Designing a minibinder against a Tuber ferroxidase

The target is a ferroxidase from Tuber, possibly a single domain of it: MHEYHNVADGSLEILYRAFEELTGDRDDVDVEFNSGVLTFVHPNGTYVINKQPFNRQIWLSSPVSGPKRYDWNCNDWVSARDGSRMKDLLGKEVGIKVGFVGLDLMKS

The starting binder has this sequence: QLLKGFNKHDFEFIIEFIDEGIKIFEKNKKVKEILERLKKELKDAMEEKDVKKKKERARKVLKELYDVAKKQGYEQDANVILVFIKKLQ

Co-folded model of the target and the binder:
């Protein structure tokens, strides 16, 4: 459980920073990270990203492609439903580039 | 304002959220029955043709879901639900 929280919290921080950087480049996006919930406003609509510790997952609500559930798979958040990666979905839908490599090694 | 309306995918996400709650509270008959009723009410609201009535019915379900999460001590889940309540404004 502690390893999950370290990886998930680090992942949300990486996403927050990537979304925040995008807000510096564009006026039509916005991001908020409050009370453990990451909210990203985009012309596509509002993305909501949160931890689901009971399942050791990250859940993502996409206004374009619907609800996603991701499991940690060594170096990536991967959908249990279709094998797709969270980073690839966000790259395709909102144009950010992120990686989660090494997060499970940072808090030994 | 960060939020942009409430669409079909938001309904689907909340349905999944309720389904997970039903699994978590499988052995708590009272809470499980409340969640099953809320799931049905949200699905019925999805079929409402009047946009204003649809929002009002969905908001009522989300407010009750928020109260259940708070009462059961699921603070982060309650915070997620609150984001969706704001999306309905």
């Amino acid at each position: 459980m502690h390893e999950y929280h370290n990886v998930a919290d680090g992942s949300l921080e990486i996403l927050y920073r990537a979304f925040e950087e995008l807000t510096g480049d564009r006026d039509d996006v916005d991001v908020e990270f409050n009370s453990g919930v990451l909210t990203f406003v985009h012309p596509n609509g509002t993305y909501v990203i949160n931890k689901q510790p009971f399942n050791r997952q990250i859940w993502l609500s996409s206004p374009v492609s619907g609800p996603k559930r991701y499991d940690w798979n060594c170096n990536d958040w991967v959908s249990a439903r279709d094998g797709s990666r969270m980073k690839d979905l966000l790259g395709k839908e909102v144009g950010i580039k992120v990686g989660f490599v090494g997060l499970d090694l940072m808090k030994s | 304002q960060l939020l942009k309306g409430f669409n079909k995918h938001d309904f689907e996400f909340i349905i999944e959220f309720i389904d997970e709650g039903i699994k978590i509270f499988e052995k708590n008959k009272k809470v499980k029955e409340i969640l099953e009723r809320l799931k049905k009410e949200l699905k019925d609201a999805m079929e409402e043709k009047d946009v204003k009535k649809k929002k009002e019915r969905a908001r009522k379900v989300l407010k009750e879901l928020y109260d259940v999460a708070k009462k059961q001590g699921y603070e982060q889940d309650a915070n997620v639900i609150l984001v969706f309540i704001k999306k309905l404004q």

All structures, and every gain or loss in binding, come from computation and have not been checked by experiment.

Step 1 makes two mutations in the binder's first helix, D10E and E20Y. D10 grazes target S61, while E20 hydrogen-bonds to target N55, rests on W59 and forms a salt bridge with R69. The result is a large predicted loss, so the starting design remains the running best. E10 finds no steady partner, and Y20 lies against target F54, N55 and W59 without the polar bonds. Losing the hydrogen bond to N55 may matter, though either mutation could be responsible.

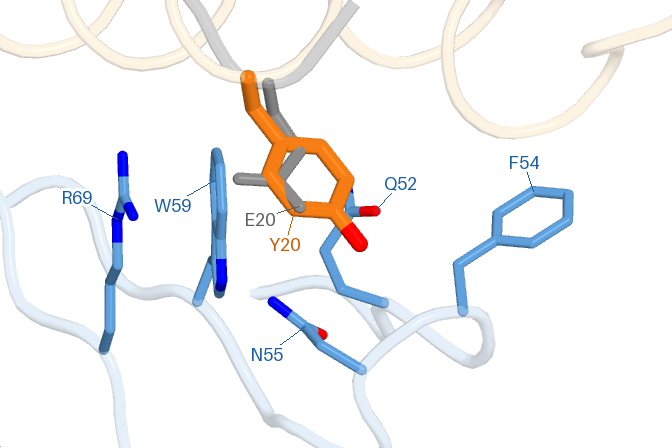
E20Y near target F54, N55, W59 and R69, with the old side chain gray, the new one orange and target residues blue. Only one of the repeated predictions is pictured each time, with dashes for its possible hydrogen bonds; the text follows the consensus of the predictions, so the two can differ.

Step 2 pairs N7F, in the binder's opening loop, with V80M, in its fourth helix. N7 hydrogen-bonds to the backbone of target P63, and V80 sits against target N50. Predicted binding is weaker, and both are dropped. Phenylalanine cannot make that hydrogen bond, and M80 only brushes target V37, V48 and N50. Binder F17, N79 and V83 also lose contacts, suggesting a wider disturbance.

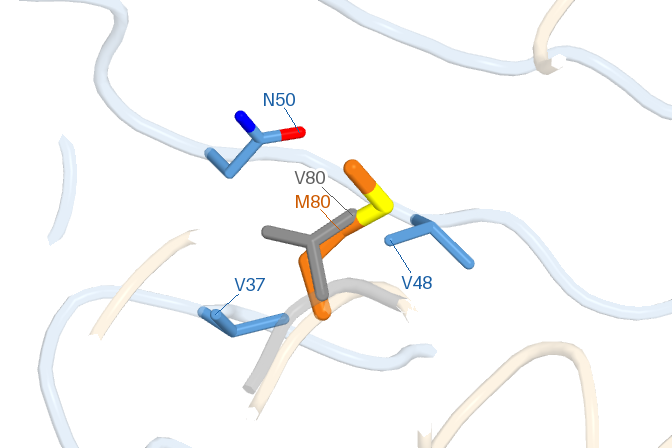
V80M beside target V37, V48 and N50.

Step 3 tries L3F at a loop residue in light contact with target T39, V41 and T46. Predicted affinity is about the same, and leucine stays. F3 merely skims T46, so the larger ring seems to find nothing to fill.

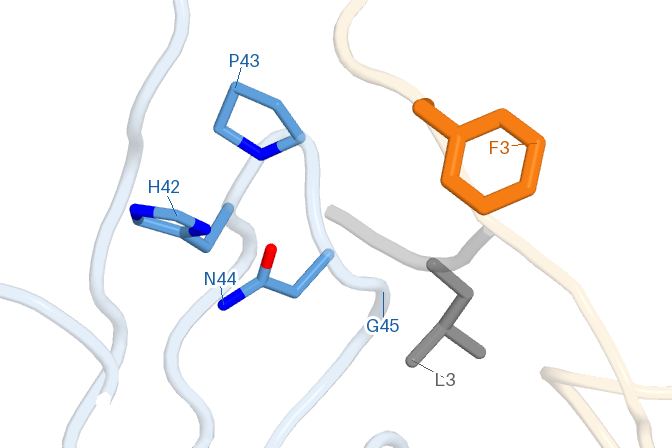
L3F near target H42, P43, N44 and G45, with the old binder overlaid on the new pose.

Step 4 is L2I, where the leucine lies against target D30, E32 and V41. The prediction hardly moves, and the mutation is not kept. I2 has no steady contact, which suggests that packing by this end of the chain contributes little.

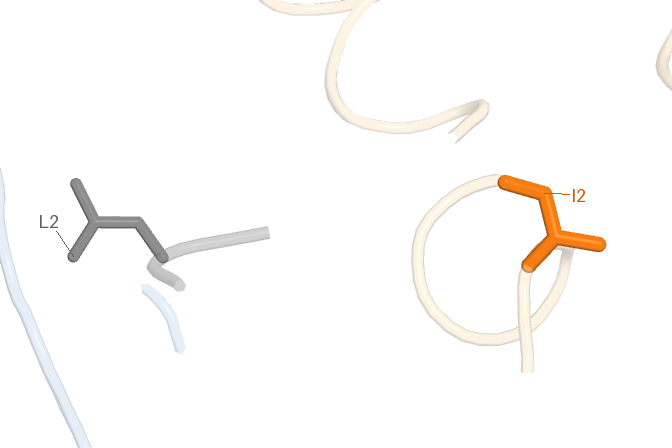
L2I, with the old binder overlaid on the new pose and no target residue near enough to show.

Step 5 combines H9G and I24V in the first helix. H9 nestles along the target loop from P63 to G66 and hydrogen-bonds to the V64 backbone, while I24 touches target F54. The pair is expected to reduce affinity sharply and is discarded. V24 still reaches F54, but G9 only grazes target P67, and binder N79 loses its hold on target S35. Glycine is the likelier cause, since it removes the side chain that holds the loop and also favors helices poorly.

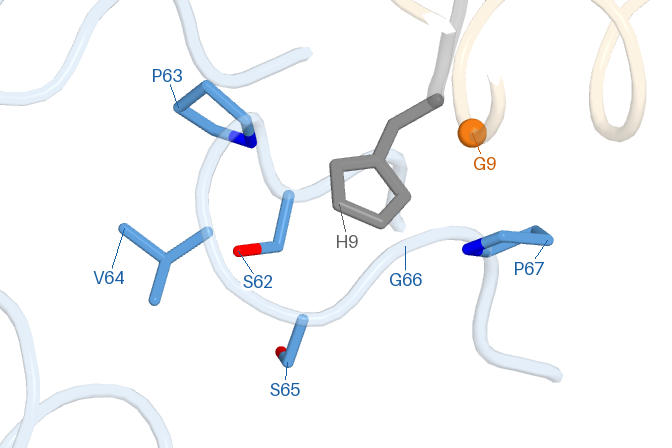
H9G beside the target stretch from S62 to P67.

Step 6 introduces K4H at a loop residue whose backbone hydrogen-bonds to target T46. Predicted binding is essentially unchanged, so lysine remains. H4 makes no lasting contact, implying that this bond is dispensable here.

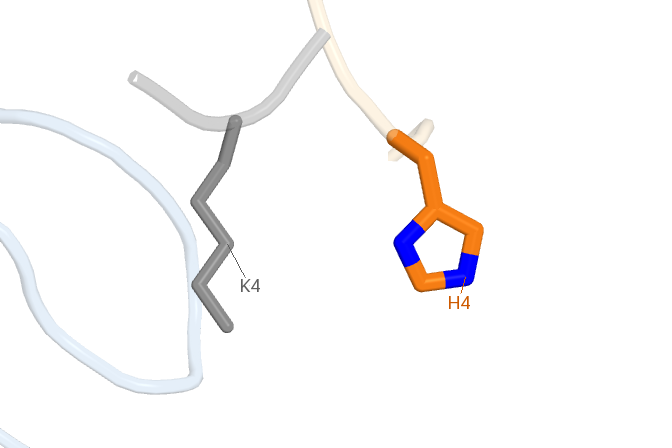
K4H, with the old binder overlaid on the new pose and no target residue within drawing range.

Step 7 makes F17L, at a first-helix residue resting on target W59. It is expected to enhance affinity, and this design becomes the running best. L17 still meets W59, and binder D77 gains a hydrogen bond to target Q52. The smaller side chain may keep the hydrophobic contact while letting the neighboring helix settle against the target.

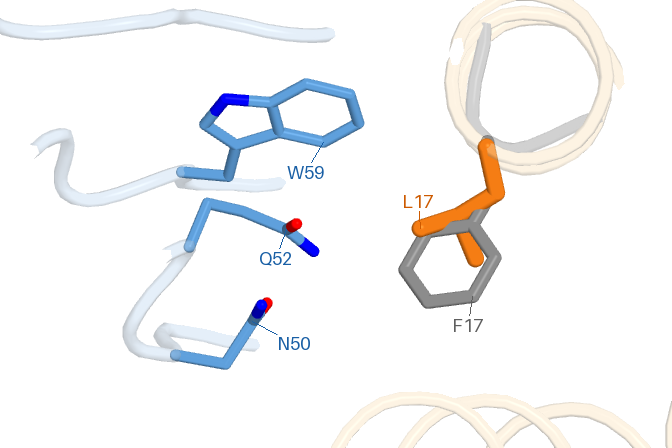
F17L among target N50, Q52 and W59.

Step 8 brings D10S and F13G. D10 has only marginal contact with target S61, whereas F13 lies against target W59, L60, S61 and P67. The pair is predicted to destabilize the complex greatly and is set aside. S10 still grazes S61, but G13 retains only a trace of contact with P67. Binder E16 and L17 come away from W59, and H9 loses its packing against V64. New contacts from binder G5 and F6 to target T46 and V48 evidently do not compensate. Removing the ring probably leaves a hollow in the middle of the interface.

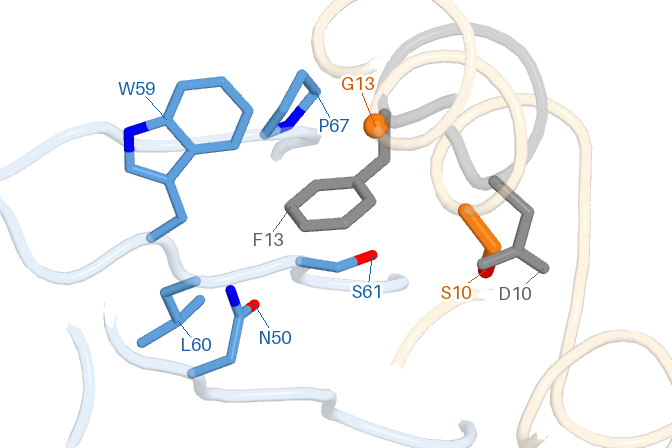
F13G and D10S, with target N50, W59, L60, S61 and P67.

Step 9 tests K4P, with the lysine touching target G45 in the running best. There is a predicted loss, and lysine is retained. P4 has no steady contact, and binder K87 loses its hydrogen bond to the target T46 backbone, although H9 gains one to G66. Proline restricts the backbone and may shift the loop, but these contacts do not settle the cause.

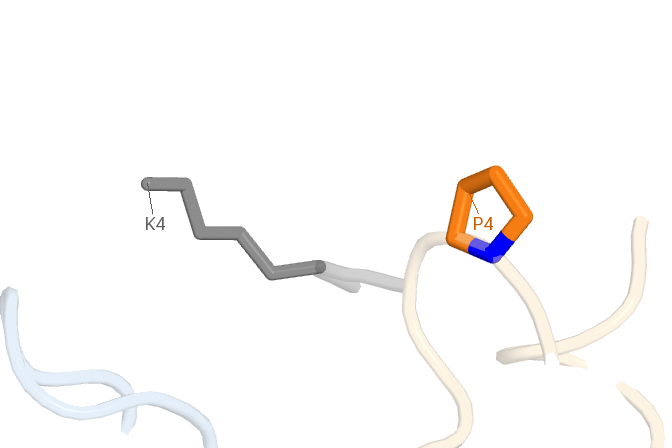
K4P, with the old binder overlaid on the new pose and no target residue close enough to appear.

Step 10 shortens two acidic residues with E16D and E20S. Both form salt bridges with target R69 and touch W59; E16 also meets P67, and E20 hydrogen-bonds to N55. Predicted binding is much weaker, and neither is kept. D16 holds only W59, while S20 skims its neighbors. The salt bridges and the N55 bond disappear, and binder N7 and H9 lose contacts with the target loop. The shorter side chains probably cannot reach their polar partners, though their separate effects are unknown.

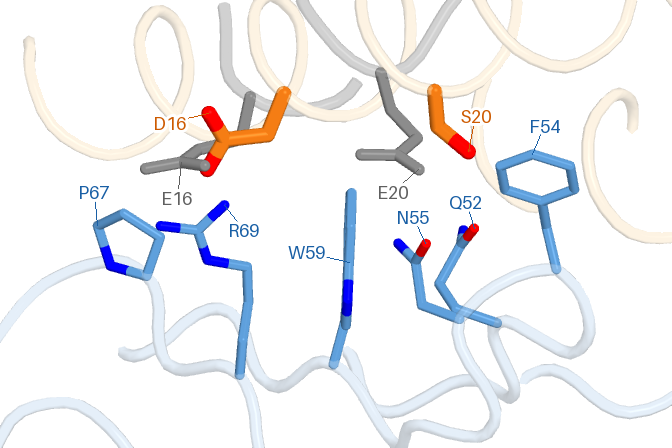
E16D and E20S near target N55, W59, P67 and R69.

Step 11 makes K87M and L88A in the fourth helix. K87 lies against target T46 and hydrogen-bonds to its backbone, while L88 has no steady target contact. The pair is predicted to stabilize the complex and joins F17L in the running best. M87 keeps the packing without the hydrogen bond, and A88 remains out of contact. An uncharged side chain may sit more comfortably against the threonine, but the gain cannot be assigned to either mutation alone.

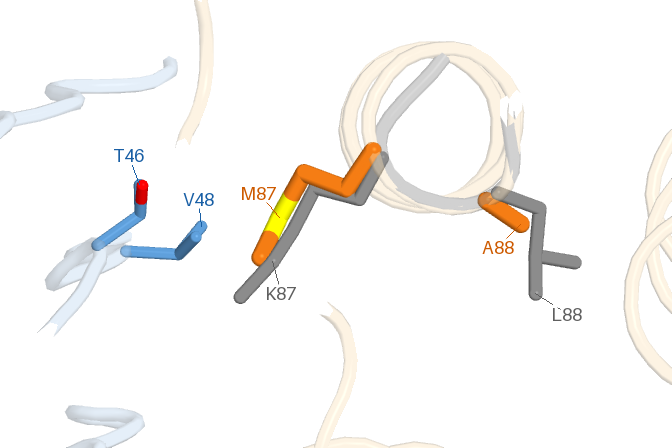
K87M and L88A, with target T46 and V48.

Step 12 is Q72M, in the third helix, where the glutamine has no stable target partner. Predicted affinity stays level, and the running best is unchanged. Methionine finds no partner either, as might be expected away from the interface.

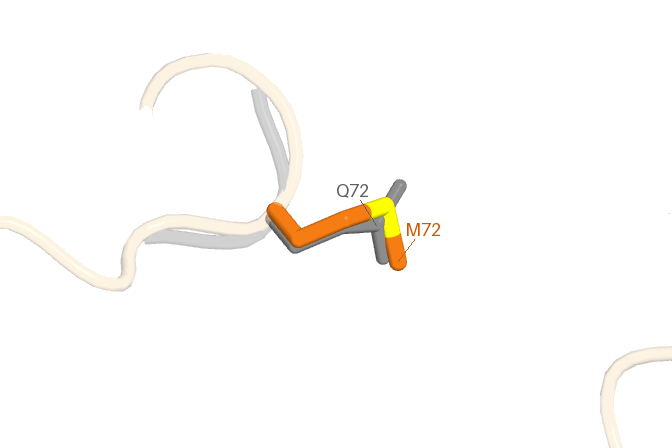
Q72M, with no target residue near enough to draw.

Step 13 returns to K4P, now that K4 touches target V41 and bonds through its backbone to T46. This time the predicted effect is negligible, and the mutation is again left out. P4 keeps the V41 contact and gives up the hydrogen bond. The contrast with step 9 suggests that the cost of proline depends on the rest of the binder.

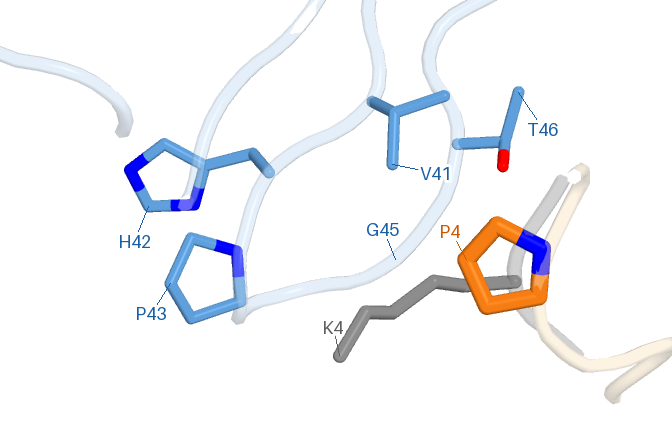
K4P beside target V41, H42, P43, G45 and T46.

Step 14 swaps acids for amides with E20N and D77N. E20 engages target N55, W59 and R69, and D77 hydrogen-bonds to target Q52. Predicted binding is about as strong as before, and the acids stay. N20 keeps the N55 bond and W59 contact but loses the salt bridge, while N77 still bonds to Q52. Alongside steps 1 and 10, this suggests that hydrogen bonding matters more than charge at position 20.

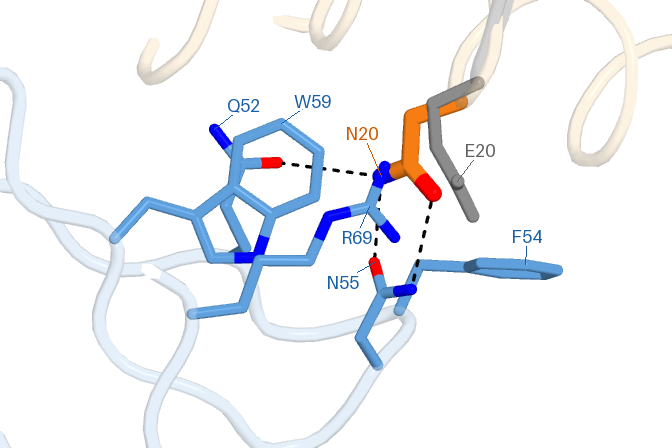
E20N near target N55, W59 and R69.

Step 15 makes F13L alone, replacing the ring that spans target W59, L60, S61 and P67. The predicted loss is large, so phenylalanine stays. L13 reaches S61 and P67 but no longer W59 or L60. Hydrophobicity alone seems insufficient: leucine suits position 17, but this site appears to need the breadth of a ring.

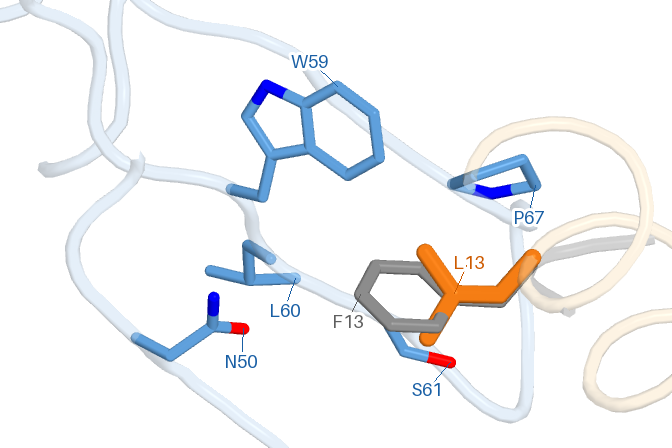
F13L against target W59, L60, S61 and P67.

Step 16 tries F84M, at a fourth-helix residue pressed against target V48. It is expected to reduce affinity and is not adopted. M84 hardly reaches V48, and binder V80 loses contact with target V37. A flexible chain probably covers this nonpolar patch less well than a rigid ring.

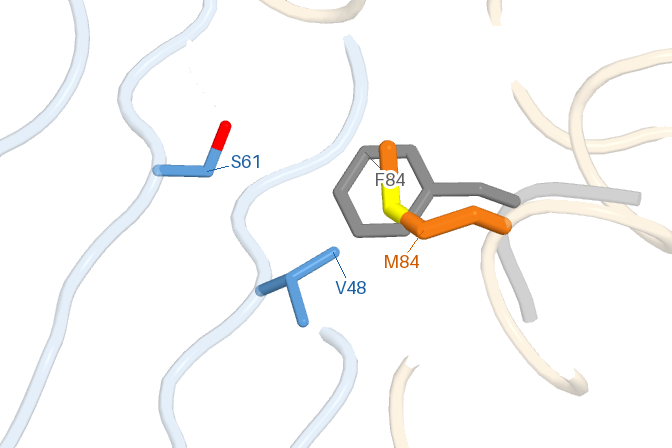
F84M near target V48 and S61.

Step 17 combines H9N with D77N. H9 lines the target loop from P63 to G66 and bonds to the V64 backbone, while D77 bonds to target Q52. There is no clear predicted change, and the running best stands. N9 hydrogen-bonds to the backbones of P63 and V64 and touches P63 and G66, and N77 preserves the Q52 bond. Asparagine apparently offsets reduced packing with hydrogen bonding, which glycine could not do.

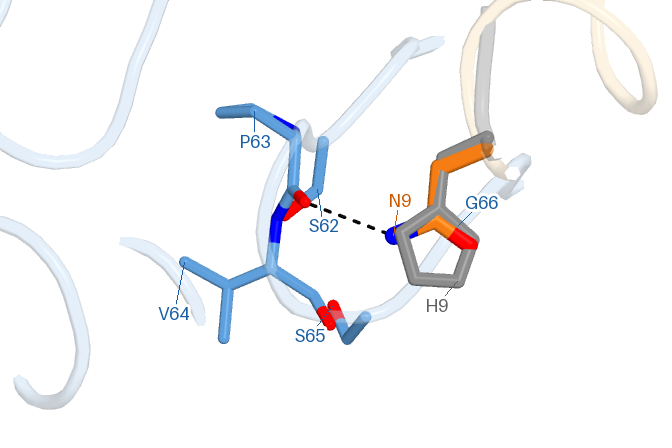
H9N along the target loop from S62 to G66.

Step 18 is Q76N, at a fourth-helix residue in faint contact with target K51 and P53. Predicted affinity is much the same, and glutamine is retained. N76 brushes only P53, so this peripheral position probably contributes little.

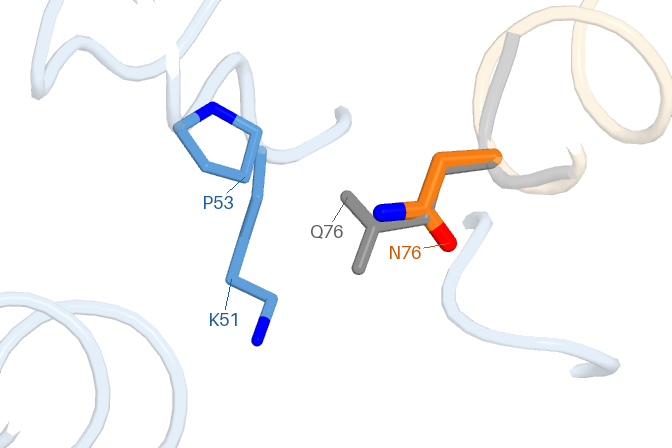
Q76N beside target K51 and P53.

The best design overall carries F17L, K87M and L88A. Its interface is modelled with confidence, and its predicted binding is much stronger than that of the starting design. Its sequence is: QLLKGFNKHDFEFIIELIDEGIKIFEKNKKVKEILERLKKELKDAMEEKDVKKKKERARKVLKELYDVAKKQGYEQDANVILVFIKMAQ

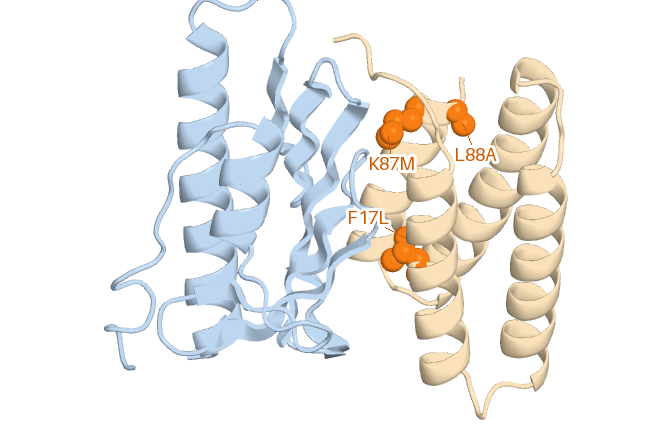
The final complex, with the target pale blue, the binder pale orange and side chains that differ from the start as orange spheres.

The predictions favor a binder whose first helix covers target W59 and the nearby loop. Binder position 13 needs the broad ring of phenylalanine, while position 17 does better with leucine. Position 9 appears to need a side chain that hydrogen-bonds to the loop backbone, either histidine or asparagine. Position 20 suits glutamate or asparagine bonding to target N55, and E16 is best left long enough to reach target R69 and R81, although it was never changed alone.

On the binder's fourth helix, the predictions favor phenylalanine at 84 against target V48, methionine at 87 against T46 together with alanine at 88, and aspartate or asparagine at 77 for Q52. Binder N7 and V80 are worth keeping, since replacing them together brings a predicted loss. The changes tried at binder positions 2 to 4, 72 and 76 offer no predicted gain. The main things to avoid are smaller side chains at 13, methionine at 84, and substitutions that give up the hydrogen bonds at 9 and 20.